User: My target is a regulatory protein, possibly just one domain of it, and my binder is an antibody Fv.

Target: MNTKKLKAAIIEQGYSIGQFAEIIDMDRSKFYRRLSRDGDTFTIAEVLSIKDKLNLTPKDVVDIFLP

Starting design: VH: EVQLVESGGGLVRPGRSLRLSCTVSGFRASLGNISWVRQAPGKGLEWISFIRNKANGGTKEYAASVKGRFTISRDDSKNIAYLQMNSLKTEDTAVYYCTRLQRIYRSDSWYGPRQVWGQGTTVTVSS VL: DIQMTQSPSSLSASVGDRVTITCRTSQDINGDLAWYQQKPGKAPKLLIFDAKYLATGVPSRFSGSGSGTVFTLTISSLQPEDFAAYYCQQYYSYPWTFGQGTRLEIK

Backbone model:
């Protein structure tokens, strides 16, 4: 996963990184753990929630999650 | 490239109101998500407000120092964000910047982030 | 609110020097930290986000590091254009807060 791009997208949409975990109904510690593992532990459901809340295009999802 | 321009600054007496504008321009540019950051004379930076785009509900955030007195709003048809400043105090004297973070693409690939700032508009609150 | 304390408040240095500026936070911010440069009369410029990533167009002589509550900005070989004010900012939680700034002056 491209963590740099994901974090930039979160900030661009005006969320704190910790606030964004709450926006997608995820515990803050759990979200940071997902980020620290280069995102390879995000579920498909979590990725879809992230896509929705960050208004990501399909191309953006590929660039972030499937680099 | 997207450009931001602040306007509406000036000299006002304490207790009065002033409205700042942040105009976003550029080829096919949209307003996006806008922050206001201020800097008092000889002092550091203070984030004061943020408004999200309509896709994220147009929700707003405020610093404690301005909450209840300042209101951020947006007009997407004009690509303008506003900061309505009521009950102004001398400590509100500052240069006010609008800013946003944006994705930079090269050949349709996400290249990296850039933060774009306006030039600032000066608000002076004094008797 | 998360308080951000920079040290030193000012420093003098020569072209070619290695410079380090420190930002301490009142709580763990999980690396959600940005660094800005501001020249007199100009808007700030983003240098670093996520404590360590260079923003687009920032020279590689700038670097960021740190975790938990202590973060550093390093300029490996100071150039004449680097004399400016520097600010750290946390975006871990609202309200977003800045450090008080560090002035970097020519010796």
């Amino acid at each position: 996963m491209n963590t740099k791009k994901l974090k930039a997208a979160i900030i661009e949409q005006g969320y704190s990184i910790g606030q964004f975990a709450e926006i997608i109904d995820m515990d803050r510690s759990k979200f940071y753990r997902r980020l620290s593992r280069d995102g390879d532990t995000f579920t498909i459901a979590e990725v879809l929630s992230i896509k929705d809340k960050l208004n990501l295009t399909p191309k953006d999802v590929v660039d972030i999650f499937l680099p | 490239e997207v450009q931001l321009v602040e306007s509406g600054g000036g000299l006002v007496r304490p207790g009065r109101s002033l409205r700042l504008s942040c105009t976003v321009s550029g080829f096919r540019a949209s307003l996006g998500n806008i922050s206001w950051v201020r800097q008092a004379p000889g002092k550091g930076l203070e984030w004061i407000s943020f408004i999200r785009n309509k896709a994220n509900g147009g929700t707003k955030e405020y610093a404690a120092s301005v909450k209840g007195r300042f209101t951020i709003s947006r007009d997407d048809s004009k690509n303008i964000a506003y900061l309505q400043m009521n009950s102004l105090k001398t400590e509100d004297t500052a240069v006010y910047y609008c800013t946003r973070l944006q994705r930079i693409y090269r050949s349709d690939s996400w290249y990296g982030p850039r933060q774009v700032w306006g030039q600032g508009t000066t608000v002076t609150v004094s008797s | 609110d998360i308080q951000m304390t920079q040290s030193p408040s000012s420093l003098s240095a020569s072209v070619g020097d290695r410079v380090t500026i420190t930002c301490r936070t009142s709580q763990d911010i999980n690396g959600d930290l940005a660094w800005y440069q501001q020249k007199p009369g100009k808007a700030p410029k983003l240098l670093i986000f996520d404590a360590k990533y260079l923003a687009t167009g920032v020279p590689s002589r700038f670097s960021g590091s740190g975790s938990g509550t202590v973060f550093t900005l390093t300029i490996s070989s100071l150039q004449p254009e680097d004399f400016a004010a520097y600010y750290c900012q946390q975006y871990y939680s609202y309200p977003w807060t800045f450090g008080q700034g560090t002035r970097l002056e020519i010796k």

Where is the site?

Model: Numbering each chain sequentially, without an antibody scheme, it centres on the target's first helix and the following loop, roughly Thr3 to Ile17. Structures and outcomes alike are computed, not measured, with each effect coming from a comparison of predicted interfaces.

User: Does the VH L101G mutant bind less well than the starting design?

Model: Yes, far less well, by prediction. VH Leu101, in CDR-H3, rests against target Ile11 and Glu12. With glycine, the antibody cannot be placed reliably, which suggests that this nonpolar side chain is an anchor.

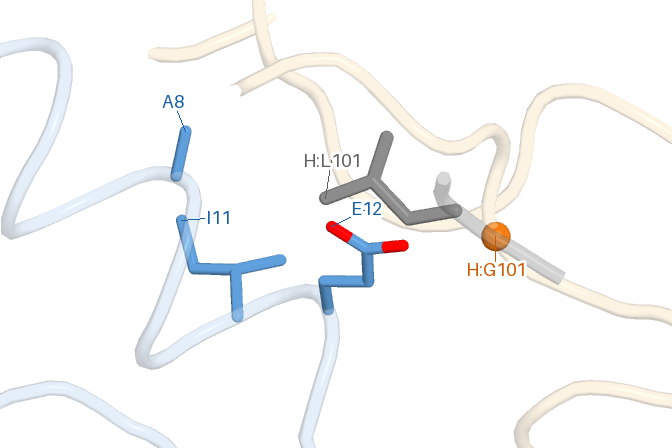
VH L101G near target Ala8, Ile11 and Glu12, with the old side chain gray, the new orange and the target blue. Each close-up shows one of several predicted models, with close polar atoms joined by dashes; some don't hold up in repeat predictions, and the text doesn't count them.

User: Could VH P113L give a tighter hold?

Model: Yes, the predicted hold is tighter, making this the running best. Both residues at this CDR-H3 position touch target Ala8, but leucine may fit that small nonpolar surface better. VL Phe49 also gains contact with target Ile11.

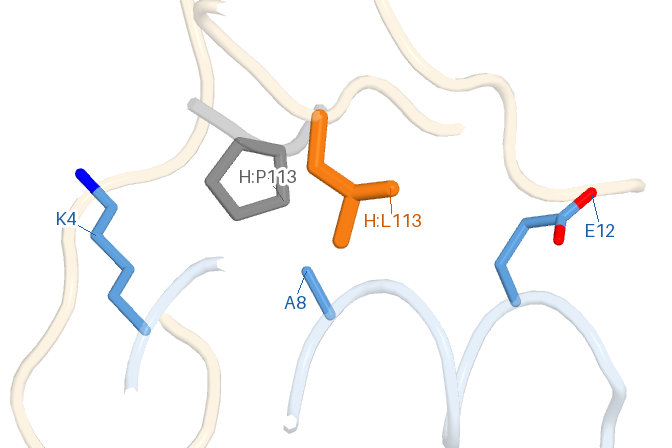
VH P113L near target Lys4, Ala8 and Glu12.

User: Say we combine VH R103Y and VL Y53K. Gain, loss or no real change?

Model: A large predicted loss. VH Arg103 forms salt bridges with target Glu12 and Asp60, whereas tyrosine only lies against Ala8 and Glu12. VL Lys53 still meets target Lys4, bringing like charges together. Either mutation could be responsible.

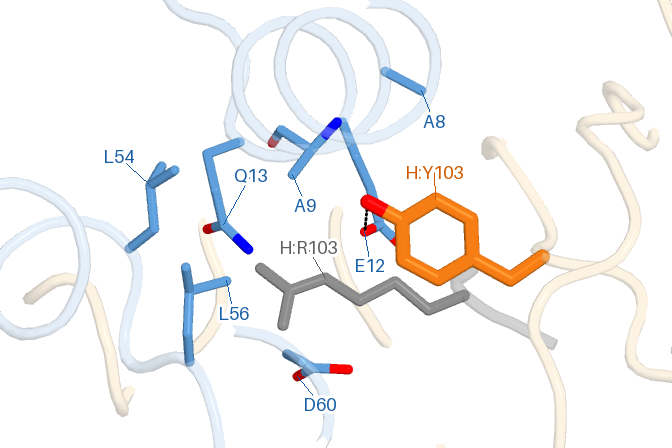
VH R103Y near target Ala8, Glu12 and Asp60.

User: Can I order VL Y53G without worrying about losing binding?

Model: No, binding is expected to drop. This CDR-L2 ring lies against target Lys4, which glycine hardly reaches. An aromatic face probably suits the lysine's hydrocarbon stem.

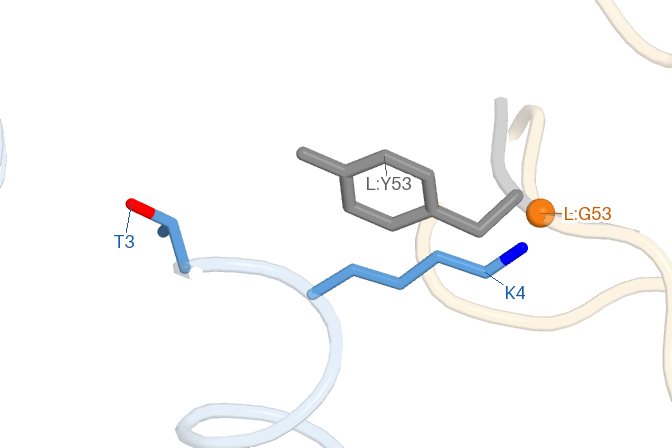
VL Y53G near target Thr3 and Lys4.

User: Does VH R52L bind less well than the running best?

Model: Yes, predicted binding is weaker. In CDR-H2, VH Arg52 hydrogen-bonds to the backbone of target Gln13 and Gly14. Leucine touches Gly14 and Tyr15 but offers this target loop no polar group, which may be the cost.

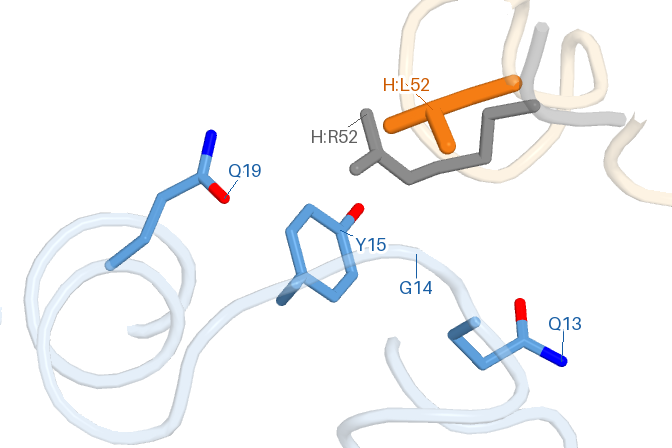
VH R52L near target Gln13, Gly14 and Tyr15.

User: Could VH L113R with VL Y92R tighten the hold?

Model: No, the modelled hold is far looser. VH Leu113 covers target Ala8, and the backbone of VL Tyr92 bonds to target Ser16. The mutant has no dependable placement, so contacts cannot show which arginine is at fault.

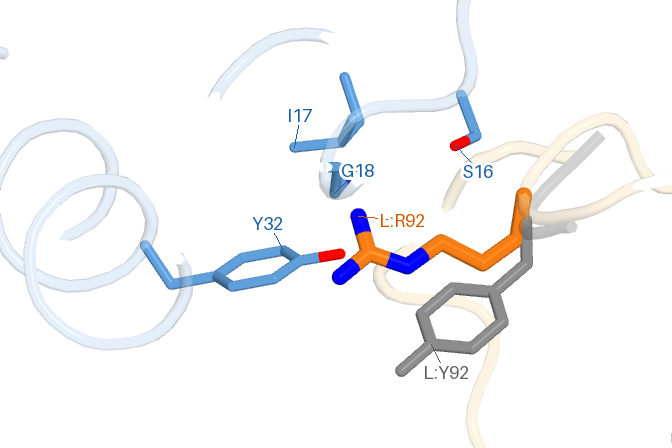
VL Y92R, laid onto the earlier design's pose, near target Ser16, Ile17 and Tyr32.

User: Say we engineer in VL F49M. Gain, loss or neither?

Model: A computed loss. This framework phenylalanine spans target Lys4, Ala8 and Ile11, while methionine keeps only Ile11. The broad ring seems better at covering successive helical turns.

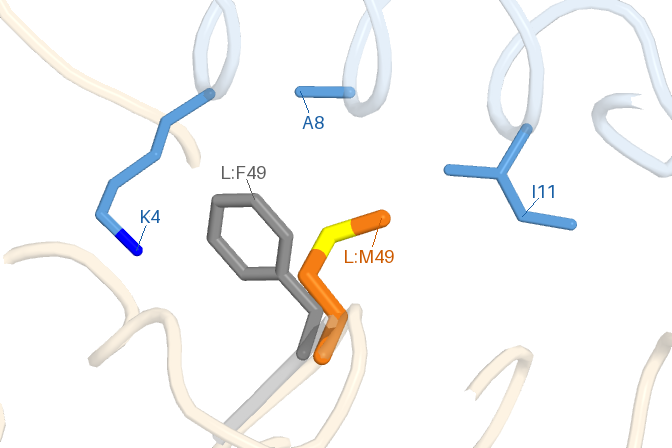
VL F49M near target Lys4, Ala8 and Ile11.

User: Can I order VH R52K without sacrificing binding?

Model: Yes, predicted binding holds steady, though the running best keeps arginine. Like leucine, lysine touches target Gly14 and Tyr15 and loses the backbone hydrogen bonds. Since it fares better, positive charge or a long polar side chain may matter more than those bonds.

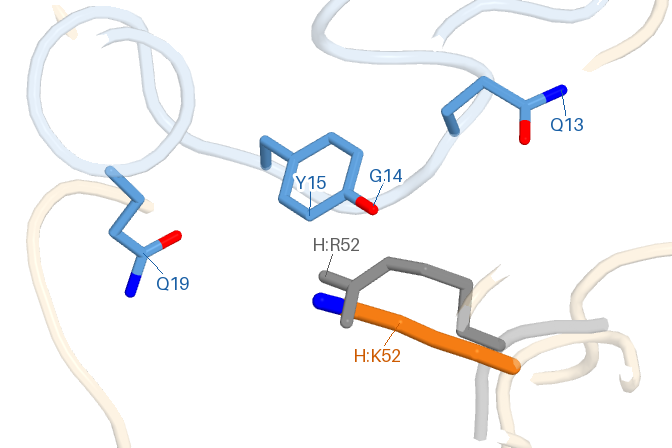
VH R52K near target Gln13, Gly14 and Tyr15.

User: Does the VH R103G mutant bind less well?

Model: No, it is predicted to bind better and becomes the running best. The salt bridges to target Glu12 and Asp60 vanish, and glycine only grazes Glu12, while VH Trp110 gains target Lys4. The contacts don't readily explain the gain; perhaps less bulk lets CDR-H3 settle.

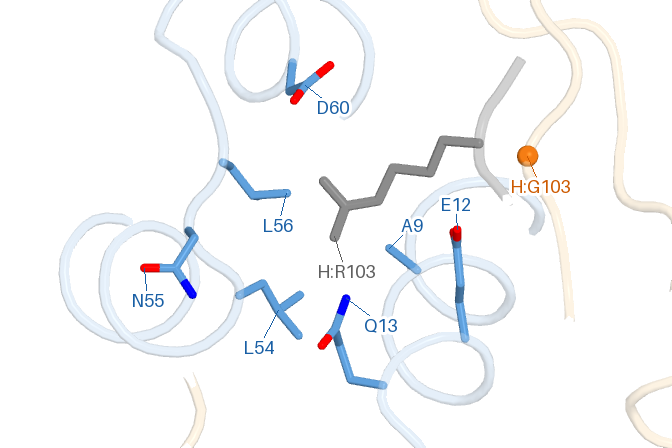
VH R103G near target Glu12, Asn55 and Asp60.

User: Could VH L113G strengthen the hold?

Model: No, the predicted hold is far weaker. The side chain covering target Ala8 is gone, and no trustworthy arrangement emerges. Lost nonpolar contact, a floppier loop or both could account for that.

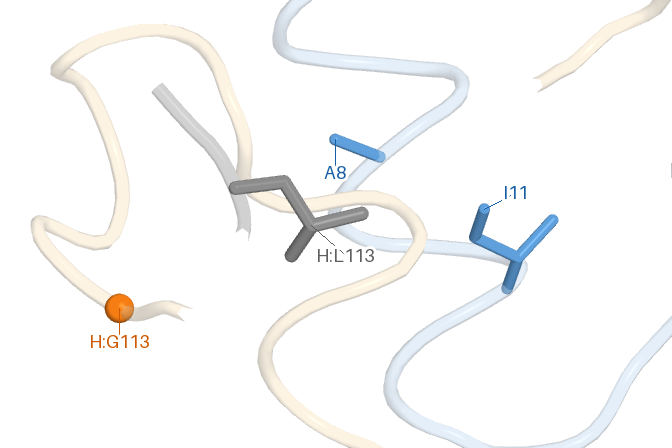
VH L113G, laid onto the earlier design's pose, near target Ala8 and Ile11.

User: Suppose we pair VH F50S with VH W110F. Gain, loss or no change?

Model: A predicted loss. Serine gives up the contact VH Phe50 makes with target Gly14. VH Phe110 keeps target Lys4's neighbours, Lys5 and Ala8, but loses Lys4 itself, which tryptophan reaches. Both mutations shrink aromatic surface, and this mutant cannot separate their effects.

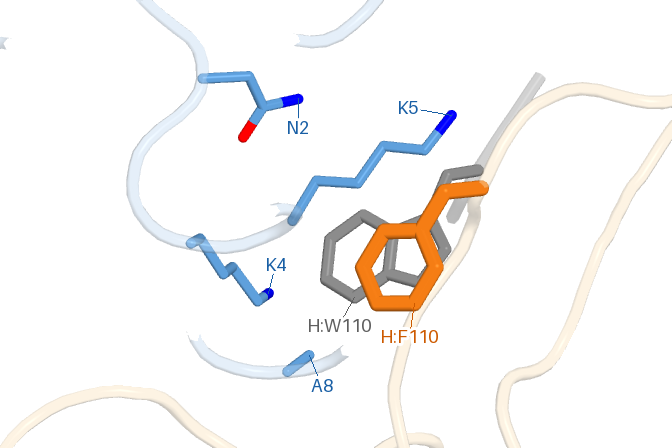
VH W110F near target Lys4, Lys5 and Ala8.

User: Can I order VH F50V by itself and keep binding?

Model: No, modelled binding drops. Valine, like serine, has no lasting contact with the target. Target Gly14 lacks a side chain, so reaching its backbone probably takes something as large as a ring.

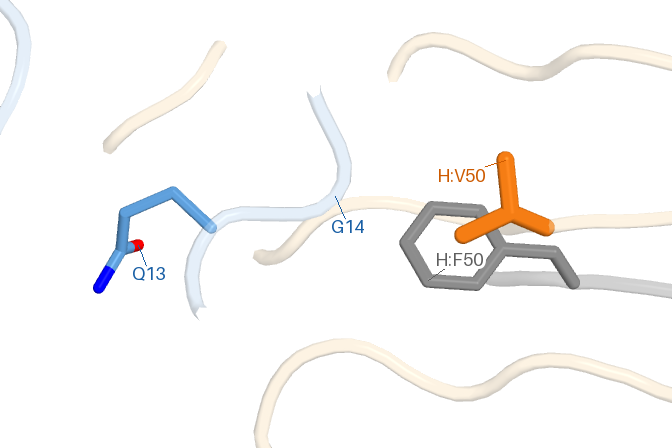
VH F50V near target Gln13 and Gly14.

User: Does VL L54Q bind less well than the running best?

Model: No, about as well in the prediction, and leucine stays. Either residue merely brushes target Lys4, so this CDR-L2 side chain seems to contribute little.

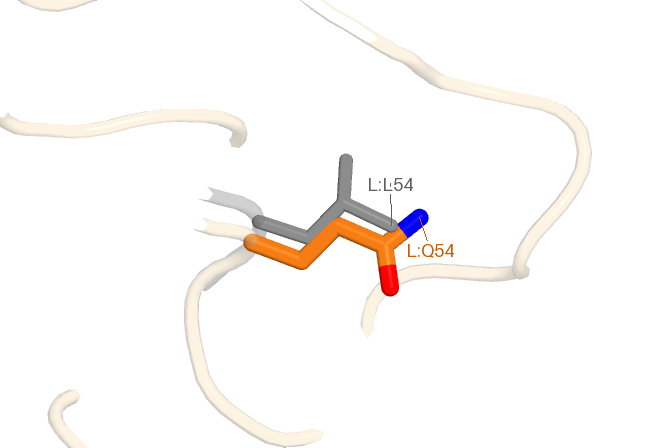
VL L54Q, with no target residue close enough to draw.

User: Could VL D32Y give a tighter hold?

Model: No, a far looser one is predicted. This CDR-L1 aspartate sits lightly against target Ser16, Ile17, Gly18 and Tyr32. The new ring presses on Ile17, while VH Trp110 loses target Ala8, hinting that bulk here shifts the antibody.

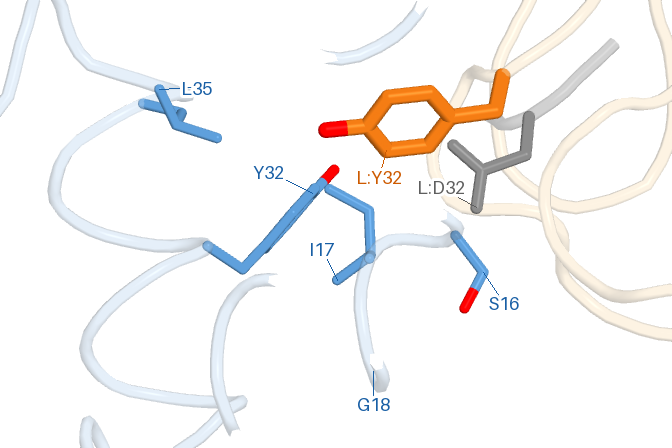
VL D32Y near target Ser16, Ile17, Gly18 and Tyr32.

User: Say we introduce VL N30D and VL Y91A. Gain, loss or neither?

Model: A predicted gain, and both join the running best. VL Asp30 keeps asparagine's hydrogen bond to target Tyr32 and adds a salt bridge to target Arg28. VL Ala91 gives up tyrosine's contact with target Ile11 and just skims Ser16, while VL Asp32 gains a bond to the backbone of target Ile17. The new charge pair plausibly helps, but neither mutation is tested alone.

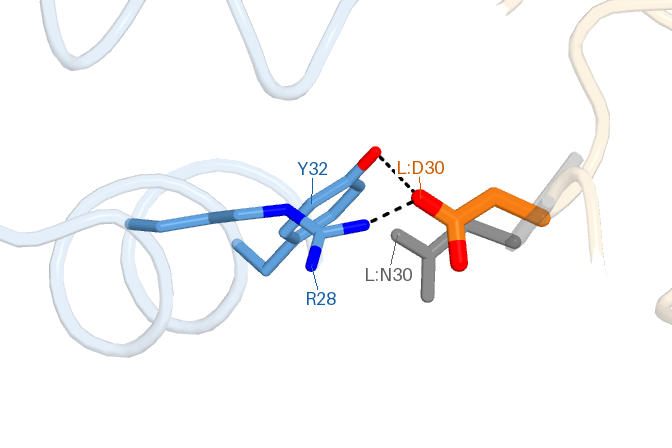
VL N30D near target Arg28 and Tyr32.

User: Can I order VH L101S without losing binding?

Model: No, expected binding falls sharply. Serine still touches target Ile11 but loses leucine's contact with Glu12. Together with the glycine result, this points to a need for nonpolar bulk.

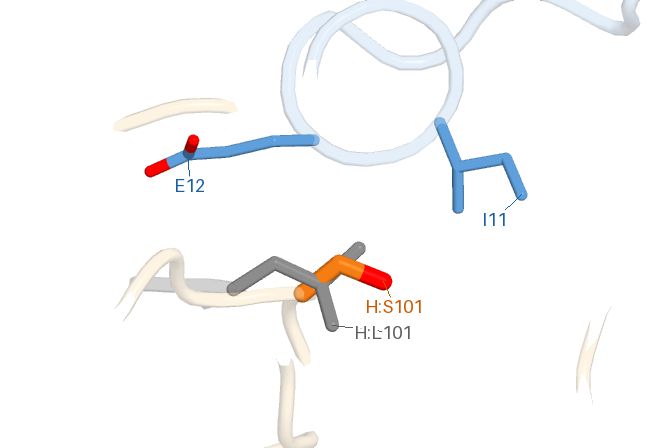
VH L101S near target Ile11 and Glu12.

User: Does the VL Y94V mutant bind less well?

Model: No, computed binding is similar, and the running best is unchanged. This CDR-L3 tyrosine hydrogen-bonds to the backbone of target Gly14, whereas valine makes no consistent contact. That bond appears dispensable.

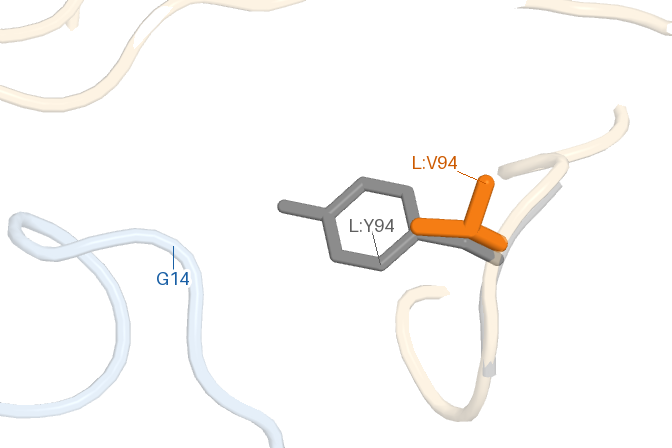
VL Y94V near target Gly14.

User: Could VH G103A with VH S109Y tighten the hold?

Model: No, the predicted hold stays similar, so neither is kept. The backbone of VH Gly103 now bonds to target Glu12, which alanine only grazes. VH Ser109 skirts target Lys59 and Asp63, and tyrosine scarcely reaches Lys59, so its ring apparently adds little.

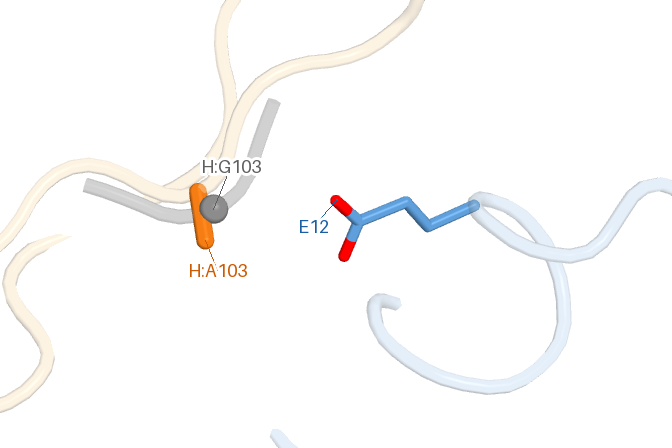
VH G103A near target Glu12.

User: Which design comes out best overall?

Model: The one carrying VH P113L, VH R103G, VL N30D and VL Y91A. It is predicted to bind far better than the start, with a confidently modelled interface.

Final design: VH: EVQLVESGGGLVRPGRSLRLSCTVSGFRASLGNISWVRQAPGKGLEWISFIRNKANGGTKEYAASVKGRFTISRDDSKNIAYLQMNSLKTEDTAVYYCTRLQGIYRSDSWYGLRQVWGQGTTVTVSS VL: DIQMTQSPSSLSASVGDRVTITCRTSQDIDGDLAWYQQKPGKAPKLLIFDAKYLATGVPSRFSGSGSGTVFTLTISSLQPEDFAAYYCQQAYSYPWTFGQGTRLEIK

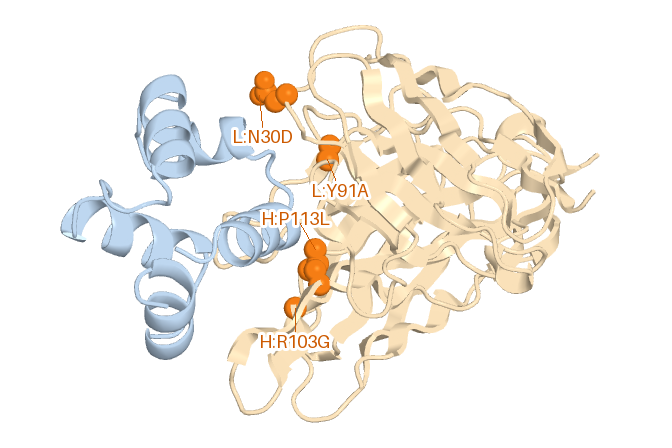
The whole final complex, with the target pale blue, the binder pale orange and side chains that differ from the start as orange spheres.

User: So what does this target want from a binder?

Model: The predictions favor nonpolar cover along the target's first helix: VH Leu101 on Ile11 and Glu12, VH Leu113 on Ala8, and the rings of VL Phe49 and VL Tyr53 by Lys4. VH Trp110 lies there too, though its contribution is not isolated.

At the target's loop, they favor an aromatic VH Phe50 against Gly14 and arginine or lysine at VH 52. They also prefer a small residue at VH 103, despite arginine's salt bridges, and an acidic VL Asp30 facing target Arg28, paired with a small VL Ala91.

They argue against stripping the VH leucines, replacing the rings at VH 50, VL 49 or VL 53 with smaller groups, putting leucine at VH 52 or a bulky ring at VL 32, and adding arginines at VH 113 and VL 92 together.